A self-test on a nanobody and the greasy, acid-edged face of a phage connector protein

The target is a gp6-like head-tail connector protein from Vibrio, or perhaps one domain of it; in phages, such proteins help join the head to the tail. The chemical problem is a mixed surface. Target residues L70, L73, L74, L101, F100 and F104 offer a greasy patch, G97 offers almost no side chain, and around them lie the acids E66 and D67 and the polar N9 and Q10. A binder has to cover the grease without leaving the polar groups unsatisfied. Everything said here about structure and binding is computed, not measured.

Target sequence: MLDLVKVKNQCSIDDDITEHDQQLTLYLSAAKRAVENYLNRPVYWTQEEVPQDPELVPENAFVAREDTELAVLLLIGHWFAHREAVTENSVKTLPLGVSFLLDFDRDINL

The binder is a nanobody, numbered sequentially along the chain shown. The design to beat at any moment is called the incumbent, and the first incumbent is the starting design.

Starting design: QVQLQESGGGLVQAGGSLRLSCAASGSISSFLYMGWYRQAPGKQREFVAISTEHGIYYAGSVKGRFTISRDNAKNTVYLQMNSLEPEDTAVYYCNVADEDEAYWGQGTQVTVSA

Folding the sequences together gives this model.
């Protein structure tokens, strides 16, 4: 499960250091959105988010897996290490190594 | 373009070890990412391990048992698989990516008997 503890670990920040918490929370939200946009399909980030009624689940829905979560963490680590502001361009243009983790699961409309 | 050749698969008893290799040839650039996925019959393809410029990452099911490494001079990525279990039975795919493209191998079968 993606949480601030995992994000801090990715950025090599001790759990008790809170100086960056607001920025890292924004990065986490932005990275999830970037991954959702790249996959081009509805994403449930935990199994518990999936509706129990299968008629409420979109046909192309995707439940995040370990590589999906890793893609989010790599994005955050990249932005934090490079002191980048998260912009709309950051959400639209994933670094290739991140897209590599996502390409197999991407929904490419024909 | 780039071609990937996987090797090292086969049949092994539980508790045994195998070492997979994946050599890249063709129009070679510096690969940013080199990794392994696997797919068992009737299951979705599953992330196993990846070597990135920021670190090495493993799926929880293989952490501590599998080790990824790379030899950049040979453009080769390895997967050392120790303490193999029947649940590790799958076709293992290597993949690599540079700044422009990602490439996938054709897969090598690993079968772990009880």
């Amino acid at each position: 499960m993606l949480d601030l503890v995992k994000v801090k670990n990715q950025c090599s920040i001790d759990d008790d250091i809170t100086e960056h918490d607001q920025q890292l929370t924004l990065y986490l939200s932005a990275a999830k959105r970037a991954v959702e946009n790249y996959l081009n399909r509805p994403v449930y980030w935990t199994q518990e988010e999936v509706p129990q009624d299968p008629e409420l689940v979109p046909e192309n829905a995707f439940v995040a897996r370990e590589d999906t979560e890793l893609a989010v963490l790599l994005l955050i680590g990249h932005w934090f290490a490079h002191r980048e502001a998260v912009t709309e361009n950051s959400v639209k243009t994933l670094p290739l190594g991140v897209s590599f983790l996502l390409d197999f699961d991407r929904d490419i409309n024909l | 373009q780039v071609q990937l050749q996987e090797s090292g698969g086969g049949l092994v008893q539980a508790g045994g070890s195998l070492r997979l290799s994946c050599a890249a040839s063709g129009s070679i650039s510096s690969f940013l990412y080199m990794g392994w996925y696997r797919q068992a019959p009737g299951k979705q393809r599953e992330f196993v391990a990846i070597s990135t410029e920021h670190g090495i990452y493993y799926a929880g099911s293989v952490k501590g048992r599998f080790t990824i490494s790379r030899d950049n001079a040979k453009n080769t990525v390895y997967l050392q698989m120790n303490s193999l279990e029947p649940e590790d039975t799958a076709v293992y795919y290597c993949n690599v990516a540079d700044e422009d493209e990602a490439y996938w191998g054709q897969g090598t079968q690993v079968t772990v008997s009880a």

Trial 1 makes three mutations: Y to Q at position 33, I to W at position 50 and Y to S at position 57. In the incumbent, binder Y33 (CDR1) lies against target G97 and F100, I50 (CDR2) touches F100, and Y57 (CDR2) covers L70 and L74 while hydrogen-bonding to Q10. How does the trio fare?
Result: It is predicted to bind far worse, so the incumbent stays. The model settles on no reliable placement, so no new contacts can be read. A likely reason is that Q33 and S57 replace two aromatic rings with polar side chains where the target is largely greasy.

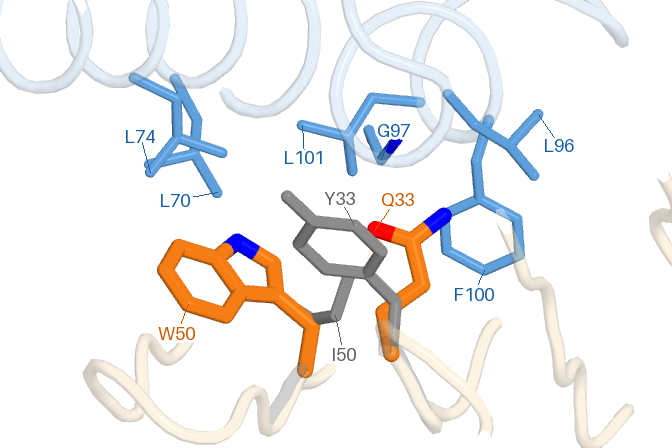
Binder mutations Y33Q and I50W, with the variant laid onto the earlier design's pose: old side chains are gray, new ones orange, and target residues L70, L74, L96, G97, F100 and L101 blue. Each close-up shows one of several predicted models, with close polar atoms joined by dashes; the description keeps to bonds found in a majority of the models.

Trial 2 makes the mutations Y to I at position 33, G to L at position 55 and E to S at position 101. Y33 has the contacts just described, G55 (CDR2) has no steady contact, and E101 (CDR3) only grazes target L96. Does a greasy but non-aromatic residue serve at position 33?
Result: This version ranks lower, and the incumbent stays. Again the predicted pose is too uncertain to interpret. I33 keeps the greasy character but loses the ring and hydroxyl of tyrosine, which may matter; the other two mutations could also contribute.

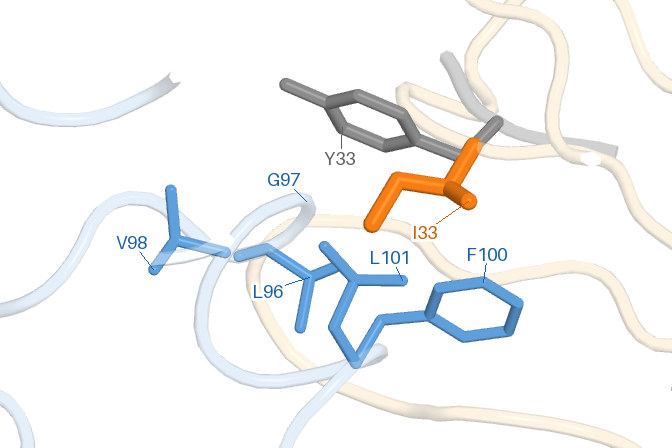
Binder mutation Y33I, with the variant laid onto the earlier design's pose, near target L96, G97, V98, F100 and L101.

Trial 3 makes the mutations L to M at position 32, H to N at position 54 and D to Y at position 100. L32 (CDR1) and H54 (CDR2) have no steady contact in the incumbent, and D100 (CDR3) just brushes target L96. What happens when all three change?
Result: The trio is strongly favored by the calculation and becomes the incumbent, carrying M32, N54 and Y100 forward. The whole pose shifts. N54 now hydrogen-bonds to N9, through both its backbone and its side chain, and to Q10; M32 reaches L74; Y33 gains L74, L101 and a side-chain hydrogen bond to the backbone of G97, while giving up F100. Y100 still only brushes L96. The polar amide of N54 probably suits the polar N9 and Q10, though the gain belongs to the trio.

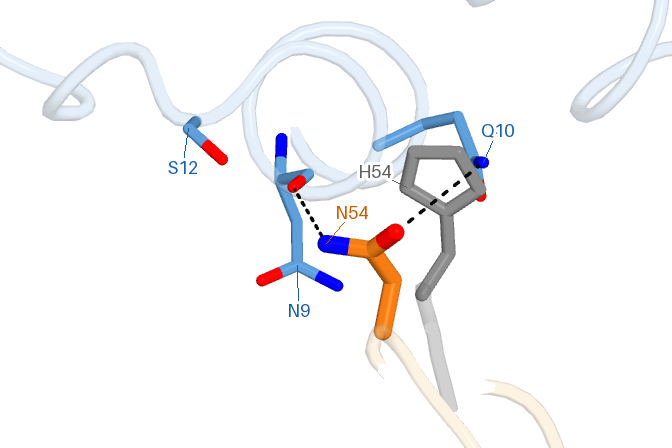
Binder mutation H54N, with the old binder laid onto the new pose, near target N9, Q10 and S12.

Trial 4 makes the mutations Y to S at position 33, N to L at position 54 and A to P at position 97. Y33 and N54 hold the contacts just listed, and A97 (CDR3) lightly meets target G97. Can the interface spare these side chains?
Result: The combination is predicted to impair binding severely, and the incumbent stays. No dependable pose emerges. Leucine cannot form the side-chain hydrogen bonds of N54, and serine is too small to cover what Y33 covers; either loss, or the proline, could be responsible.

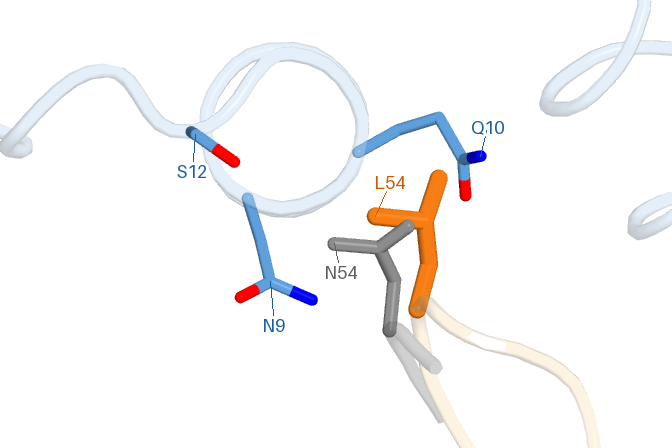
Binder mutation N54L, with the variant laid onto the earlier design's pose, near target N9, Q10 and S12.

Trial 5 makes the mutations M to Y at position 32, N to L at position 54 and E to F at position 99. M32 touches target L74, N54 bonds to N9 and Q10, and E99 (CDR3) pairs backbone to backbone with L96. Does more grease in CDR3 pay?
Result: The variant ranks far lower, and the incumbent stays. F99 does find L75, H78, P95 and V98, and Y32 keeps L74. But L54 retains only its contact with Q10, without the hydrogen bonds, and Y33 and Y57 lose some of theirs. The likely inference is that the new greasy contacts do not repay the lost polar ones.

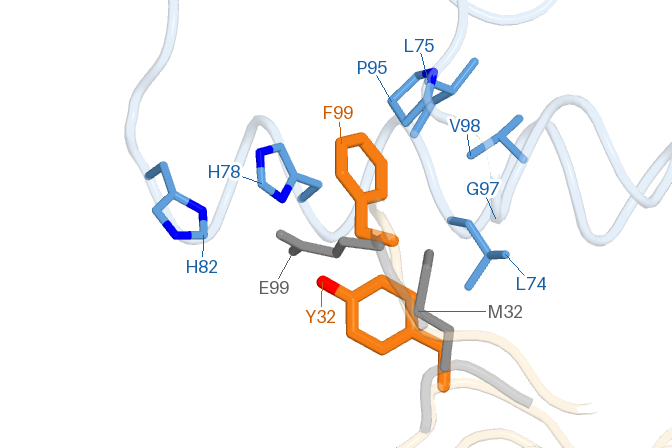
Binder mutations E99F and M32Y, near target L74, L75, H78, H82, P95, G97 and V98.

Trial 6 makes the mutations S to D at position 30, F to Y at position 31 and A to P at position 102. S30 and F31 (both CDR1) have no steady contact, while A102 (CDR3) rests on target F100. Will such peripheral changes matter?
Result: They are strongly disfavored by the calculation, and the incumbent stays. P102 still meets F100, yet the pose shifts: M32 and Y33 let go of L74, and Y33 loses its hydrogen bond to G97. Proline's rigidity may disturb the loop, but the contacts do not show which mutation is to blame.

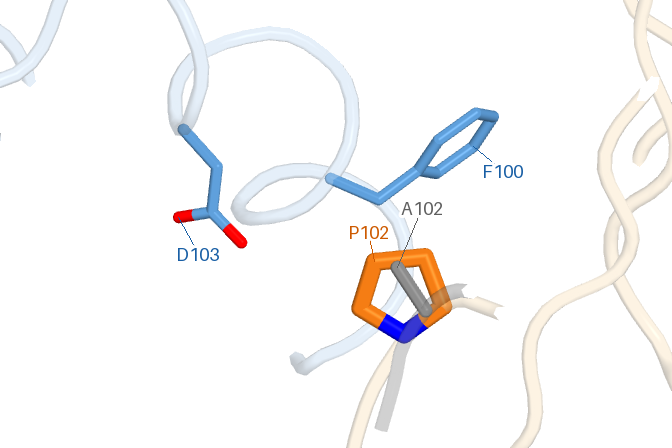
Binder mutation A102P, with the old binder laid onto the new pose, near target F100 and D103.

Trial 7 makes the mutations I to V at position 50, Y to L at position 57 and D to A at position 98. In the incumbent I50 touches target L70, Y57 spans E66, L70 and L73, and D98 (CDR3) pairs backbone to backbone with G97. Are these trimmed side chains enough?
Result: The trio is predicted to bind far worse, and the incumbent stays. V50 keeps L70, but L57 keeps only L70, and A98 merely grazes G97. Elsewhere, the salt bridge between binder K63 and target E66 disappears. Leucine is smaller than tyrosine and not aromatic, which plausibly explains the reduced reach at position 57.

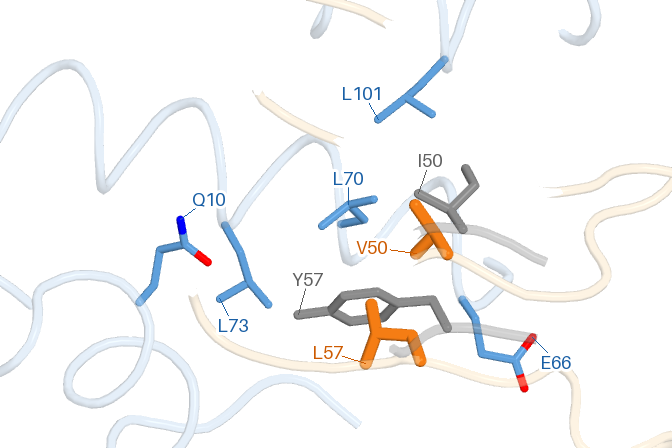
Binder mutations Y57L and I50V, near target Q10, E66, L70, L73 and L101.

Trial 8 makes the mutations I to Y at position 50, N to L at position 54 and Y to L at position 100. I50 sits against target L70, N54 bonds to N9 and Q10, and Y100 only skims L96. What does this exchange of side chains do?
Result: It is predicted to impair binding severely, leaving the incumbent in place. The model offers no trustworthy pose. Losing the hydrogen-bonding side chain at position 54 is one likely cause; the extra bulk of Y50 may be another.

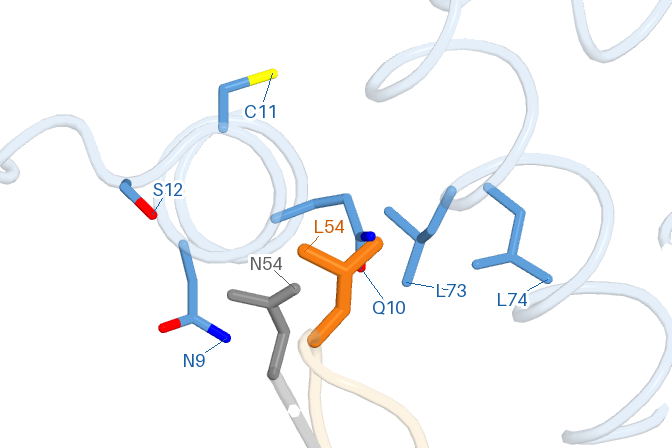
Binder mutation N54L, with the variant laid onto the earlier design's pose, near target N9, Q10, C11, S12, L73 and L74.

Trial 9 makes the mutations T to W at position 52, Y to E at position 58 and E to M at position 99. T52 (CDR2) touches target L70, Y58 (CDR2) hydrogen-bonds to E66 through its backbone, and E99 pairs with the backbone of L96. How does the set rank?
Result: Far lower, so the incumbent stays. M99 gains H78 and P95 and keeps its backbone pairing, while W52 moves from L70 to L74. E58, however, has no steady contact, and Y33 loses its hydrogen bond to G97. A negative charge at position 58 is probably unwelcome near the acidic E66.

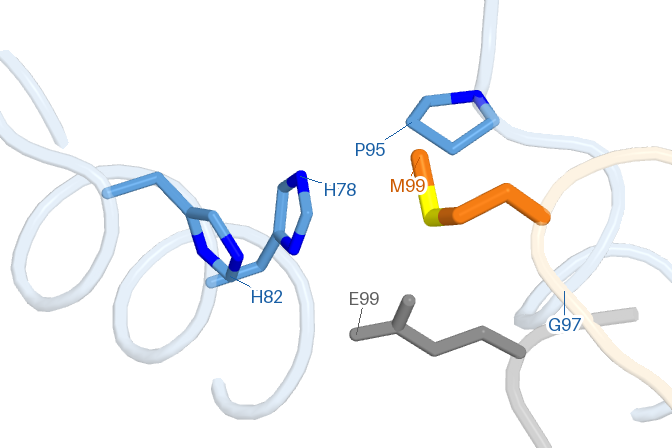
Binder mutation E99M, near target H78, H82, P95 and G97.

Trial 10 makes the mutations T to N at position 52, Y to R at position 57 and Y to A at position 58. The old residues touch L70 (T52), cover E66, L70 and L73 (Y57), and bond to E66 through the backbone (Y58). Can a positive charge at position 57 replace the ring?
Result: The variant is strongly disfavored by the calculation, and the incumbent stays. No clear pose is found. Arginine might attract E66, but its charge is a poor match for L70 and L73, which may outweigh that benefit.

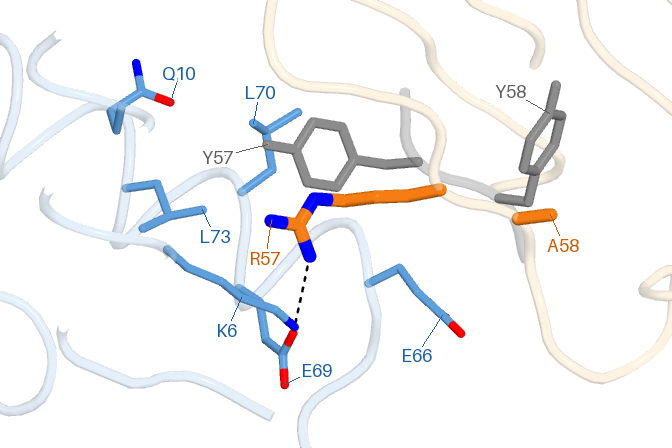
Binder mutations Y57R and Y58A, near target K6, Q10, E66, E69, L70 and L73.

Trial 11 makes the mutations Y to S at position 33, Y to K at position 58 and N to D at position 95. Y33 covers target L74, G97 and L101 and bonds to the backbone of G97, Y58 bonds to E66 through its backbone, and N95 (CDR3) lies on F100. What is the prediction?
Result: Binding is predicted to be far worse, and the incumbent stays, with no pose firm enough to describe. The small S33 probably leaves greasy surface uncovered, and a charged D95 suits F100 poorly; the two effects cannot be separated here.

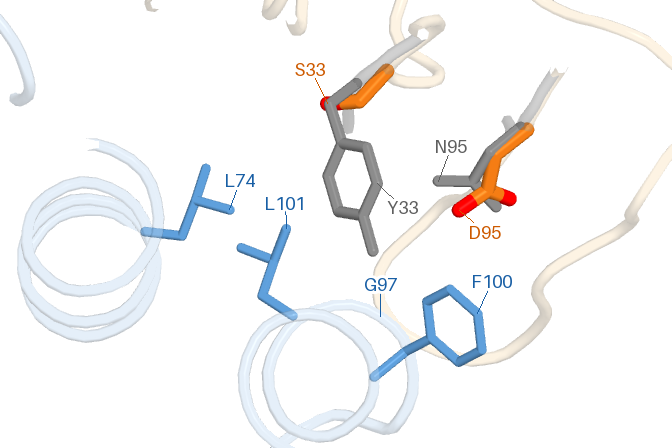
Binder mutations Y33S and N95D, with the variant laid onto the earlier design's pose, near target L74, G97, F100 and L101.

Trial 12 makes the mutations M to L at position 32, I to V at position 50 and N to L at position 54. M32 touches target L74, I50 touches L70, and N54 bonds to N9 and Q10. Two of these swaps are conservative; how does the whole set do?
Result: It ranks far lower, and the incumbent stays. The computed pose is again unreliable. The greatest chemical change is at position 54, where leucine cannot replace the side-chain hydrogen bonds, so that is the likeliest problem, though not a proven one.

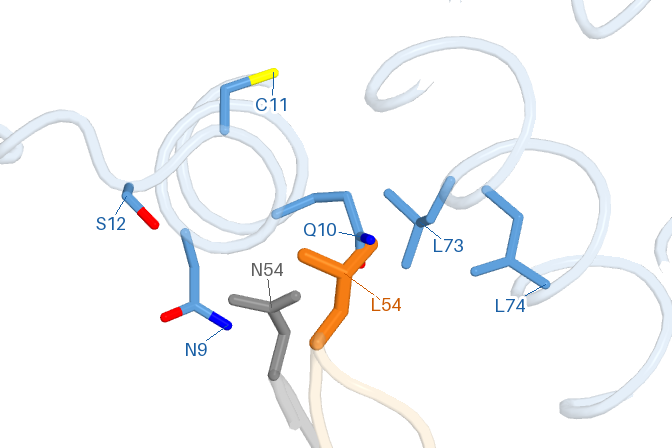
Binder mutation N54L, with the variant laid onto the earlier design's pose, near target N9, Q10, C11, S12, L73 and L74.

Trial 13 makes the mutations Y to S at position 33, T to K at position 52 and Y to V at position 58. Y33 and Y58 have the contacts given in trial 11, and T52 rests on target L70. Does the site accept lysine at position 52?
Result: Not in this company: the trio is predicted to impair binding severely, and the incumbent stays. No settled pose is available. Serine's small size at position 33 and a charge facing L70 are both plausible causes.

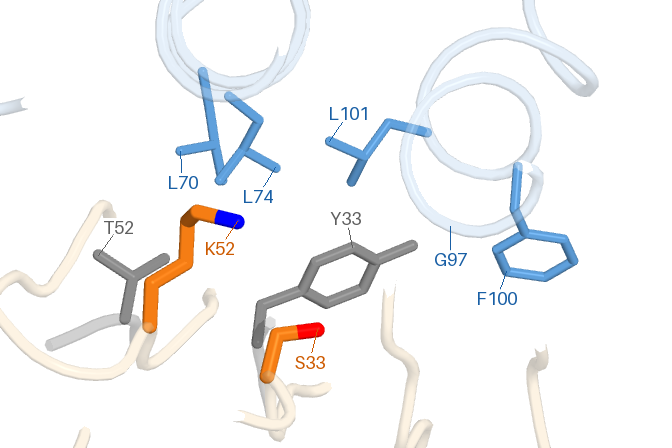
Binder mutations Y33S and T52K, with the variant laid onto the earlier design's pose, near target L70, L74, G97, F100 and L101.

Trial 14 makes the mutations M to Y at position 32, N to Y at position 54 and E to W at position 99. M32 meets target L74, N54 bonds to N9 and Q10, and E99 pairs with the backbone of L96. Do three aromatic rings help?
Result: The variant is predicted to bind worse, and the incumbent stays. W99 reaches L75, H78, P95 and V98, and Y32 keeps L74. Y54 keeps its backbone bond to N9 and its contact with Q10, but not the side-chain hydrogen bonds, a loss that may outweigh the added aromatic contact.

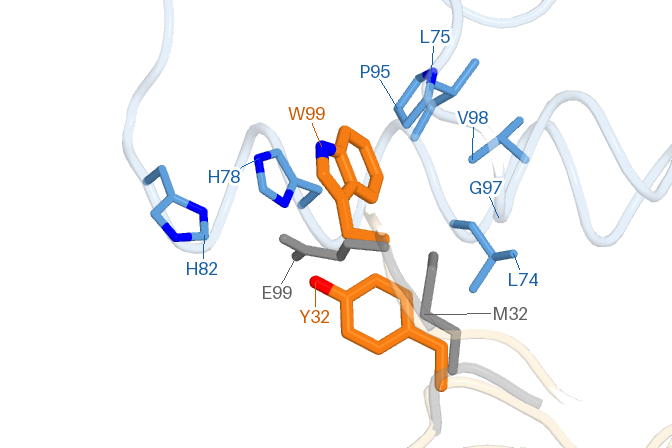
Binder mutations E99W and M32Y, near target L74, L75, H78, H82, P95, G97 and V98.

Trial 15 makes the mutations S to N at position 30, E to N at position 53 and I to T at position 56. S30 and E53 (CDR2) have no steady contact, and I56 (CDR2) only skims target E66. Can residues this remote change the ranking?
Result: They do: the trio is predicted to improve binding and becomes the incumbent, carrying N30, N53 and T56 forward. The contacts at these positions are unchanged, so they do not explain the gain. Removing the negative charge of E53 from a binder facing acids may help, but this is only a guess.

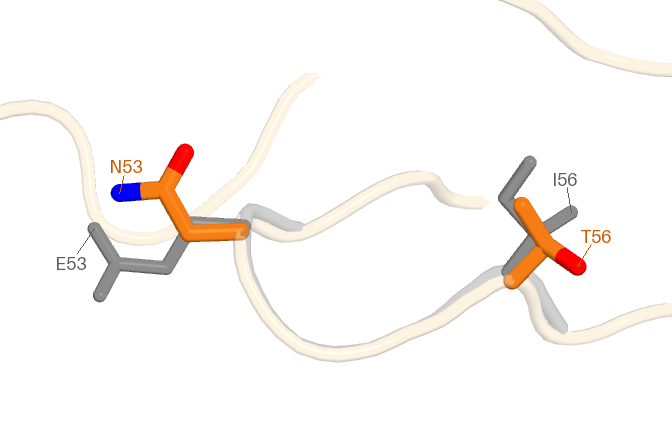
Binder mutations I56T and E53N, with no target residue close enough to be drawn.

Trial 16 makes the mutations N to H at position 54, Y to H at position 57 and A to P at position 102. N54 bonds to N9 and Q10, Y57 covers target L70 and L73, and A102 rests on F100. Is histidine a fair substitute in CDR2?
Result: The combination ranks far lower, and the incumbent stays. H54 still bonds to N9 and Q10, and P102 still meets F100. H57 keeps L70 but not L73, perhaps because its ring is smaller, and in CDR3 the backbone pairing of D98 with G97 is lost.

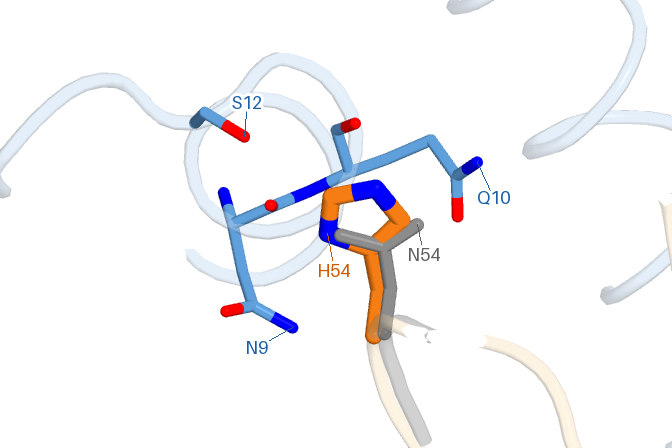
Binder mutation N54H, near target N9, Q10 and S12.

Trial 17 makes the mutations F to Y at position 31, M to A at position 34 and N to H at position 54. F31 and M34 (both CDR1) have no steady contact, and N54 bonds to N9 and Q10. How does N54H fare with these partners?
Result: The set is favored by the calculation and becomes the incumbent, carrying Y31, A34 and H54 forward. H54 hydrogen-bonds through its side chain to the backbones of N9 and Q10, and keeps its own backbone bond to N9. M32 adds P95, while N95 loses F100. Histidine is polar enough to suit this edge, but the gain cannot be assigned to one mutation.

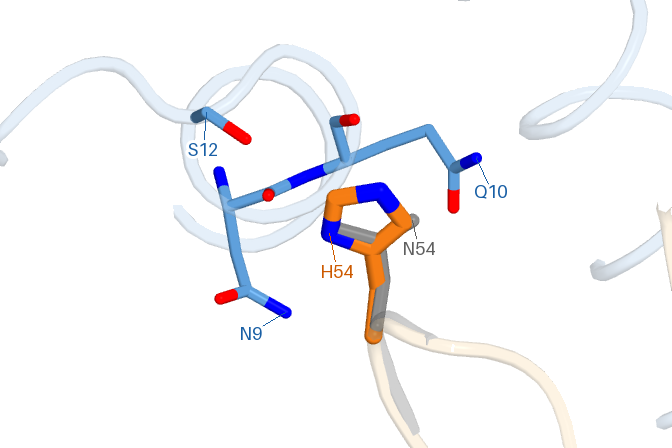
Binder mutation N54H, near target N9, Q10 and S12.

The last incumbent is the overall best, and is predicted to bind far better than the starting design. It differs from the start by S30N, F31Y, L32M, M34A, E53N, I56T and D100Y; position 54 has gone from H to N and back to H, now in a pose where it makes contact.

Final design: QVQLQESGGGLVQAGGSLRLSCAASGSISNYMYAGWYRQAPGKQREFVAISTNHGTYYAGSVKGRFTISRDNAKNTVYLQMNSLEPEDTAVYYCNVADEYEAYWGQGTQVTVSA

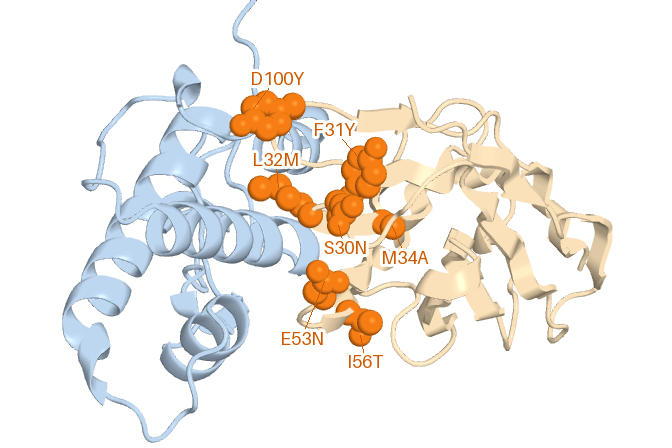
The whole final complex, with the target pale blue, the binder pale orange, and the side chains that differ from the start shown as orange spheres.

What does this target want from a binder? The predictions favor tyrosine at position 33, covering target L74, G97 and L101 and bonding to the backbone of G97; every set containing Q, I or S there ranks lower. They also favor tyrosine at position 57 against E66, L70 and L73, since sets with S, L, R or H all fail. Position 54 calls for a polar side chain that can hydrogen-bond to N9 and Q10: asparagine and histidine both appear in successful sets, while leucine and tyrosine appear only in failed ones. I50 and T52 cover L70, and no tested set that replaces either one succeeds. Y58 meets E66 through its backbone, yet sets with E, A, K or V there also fail.

In CDR3, the backbone pairings of D98 and E99 with G97 and L96 seem worth keeping. Larger greasy residues at position 99 gain contacts, but never in a set that ranks higher. Proline at position 102 is best avoided, with some doubt, because it was always tested alongside other mutations. That doubt applies throughout: mutations came in threes, so these are patterns rather than isolated effects. Binder Y37, R45, F47, K63 and W104 also line the final interface, with K63 forming a salt bridge to E66, but none of them was varied. The safest reading is that the predictions favor keeping the aromatic and polar anchors, and looking for gains at positions around them.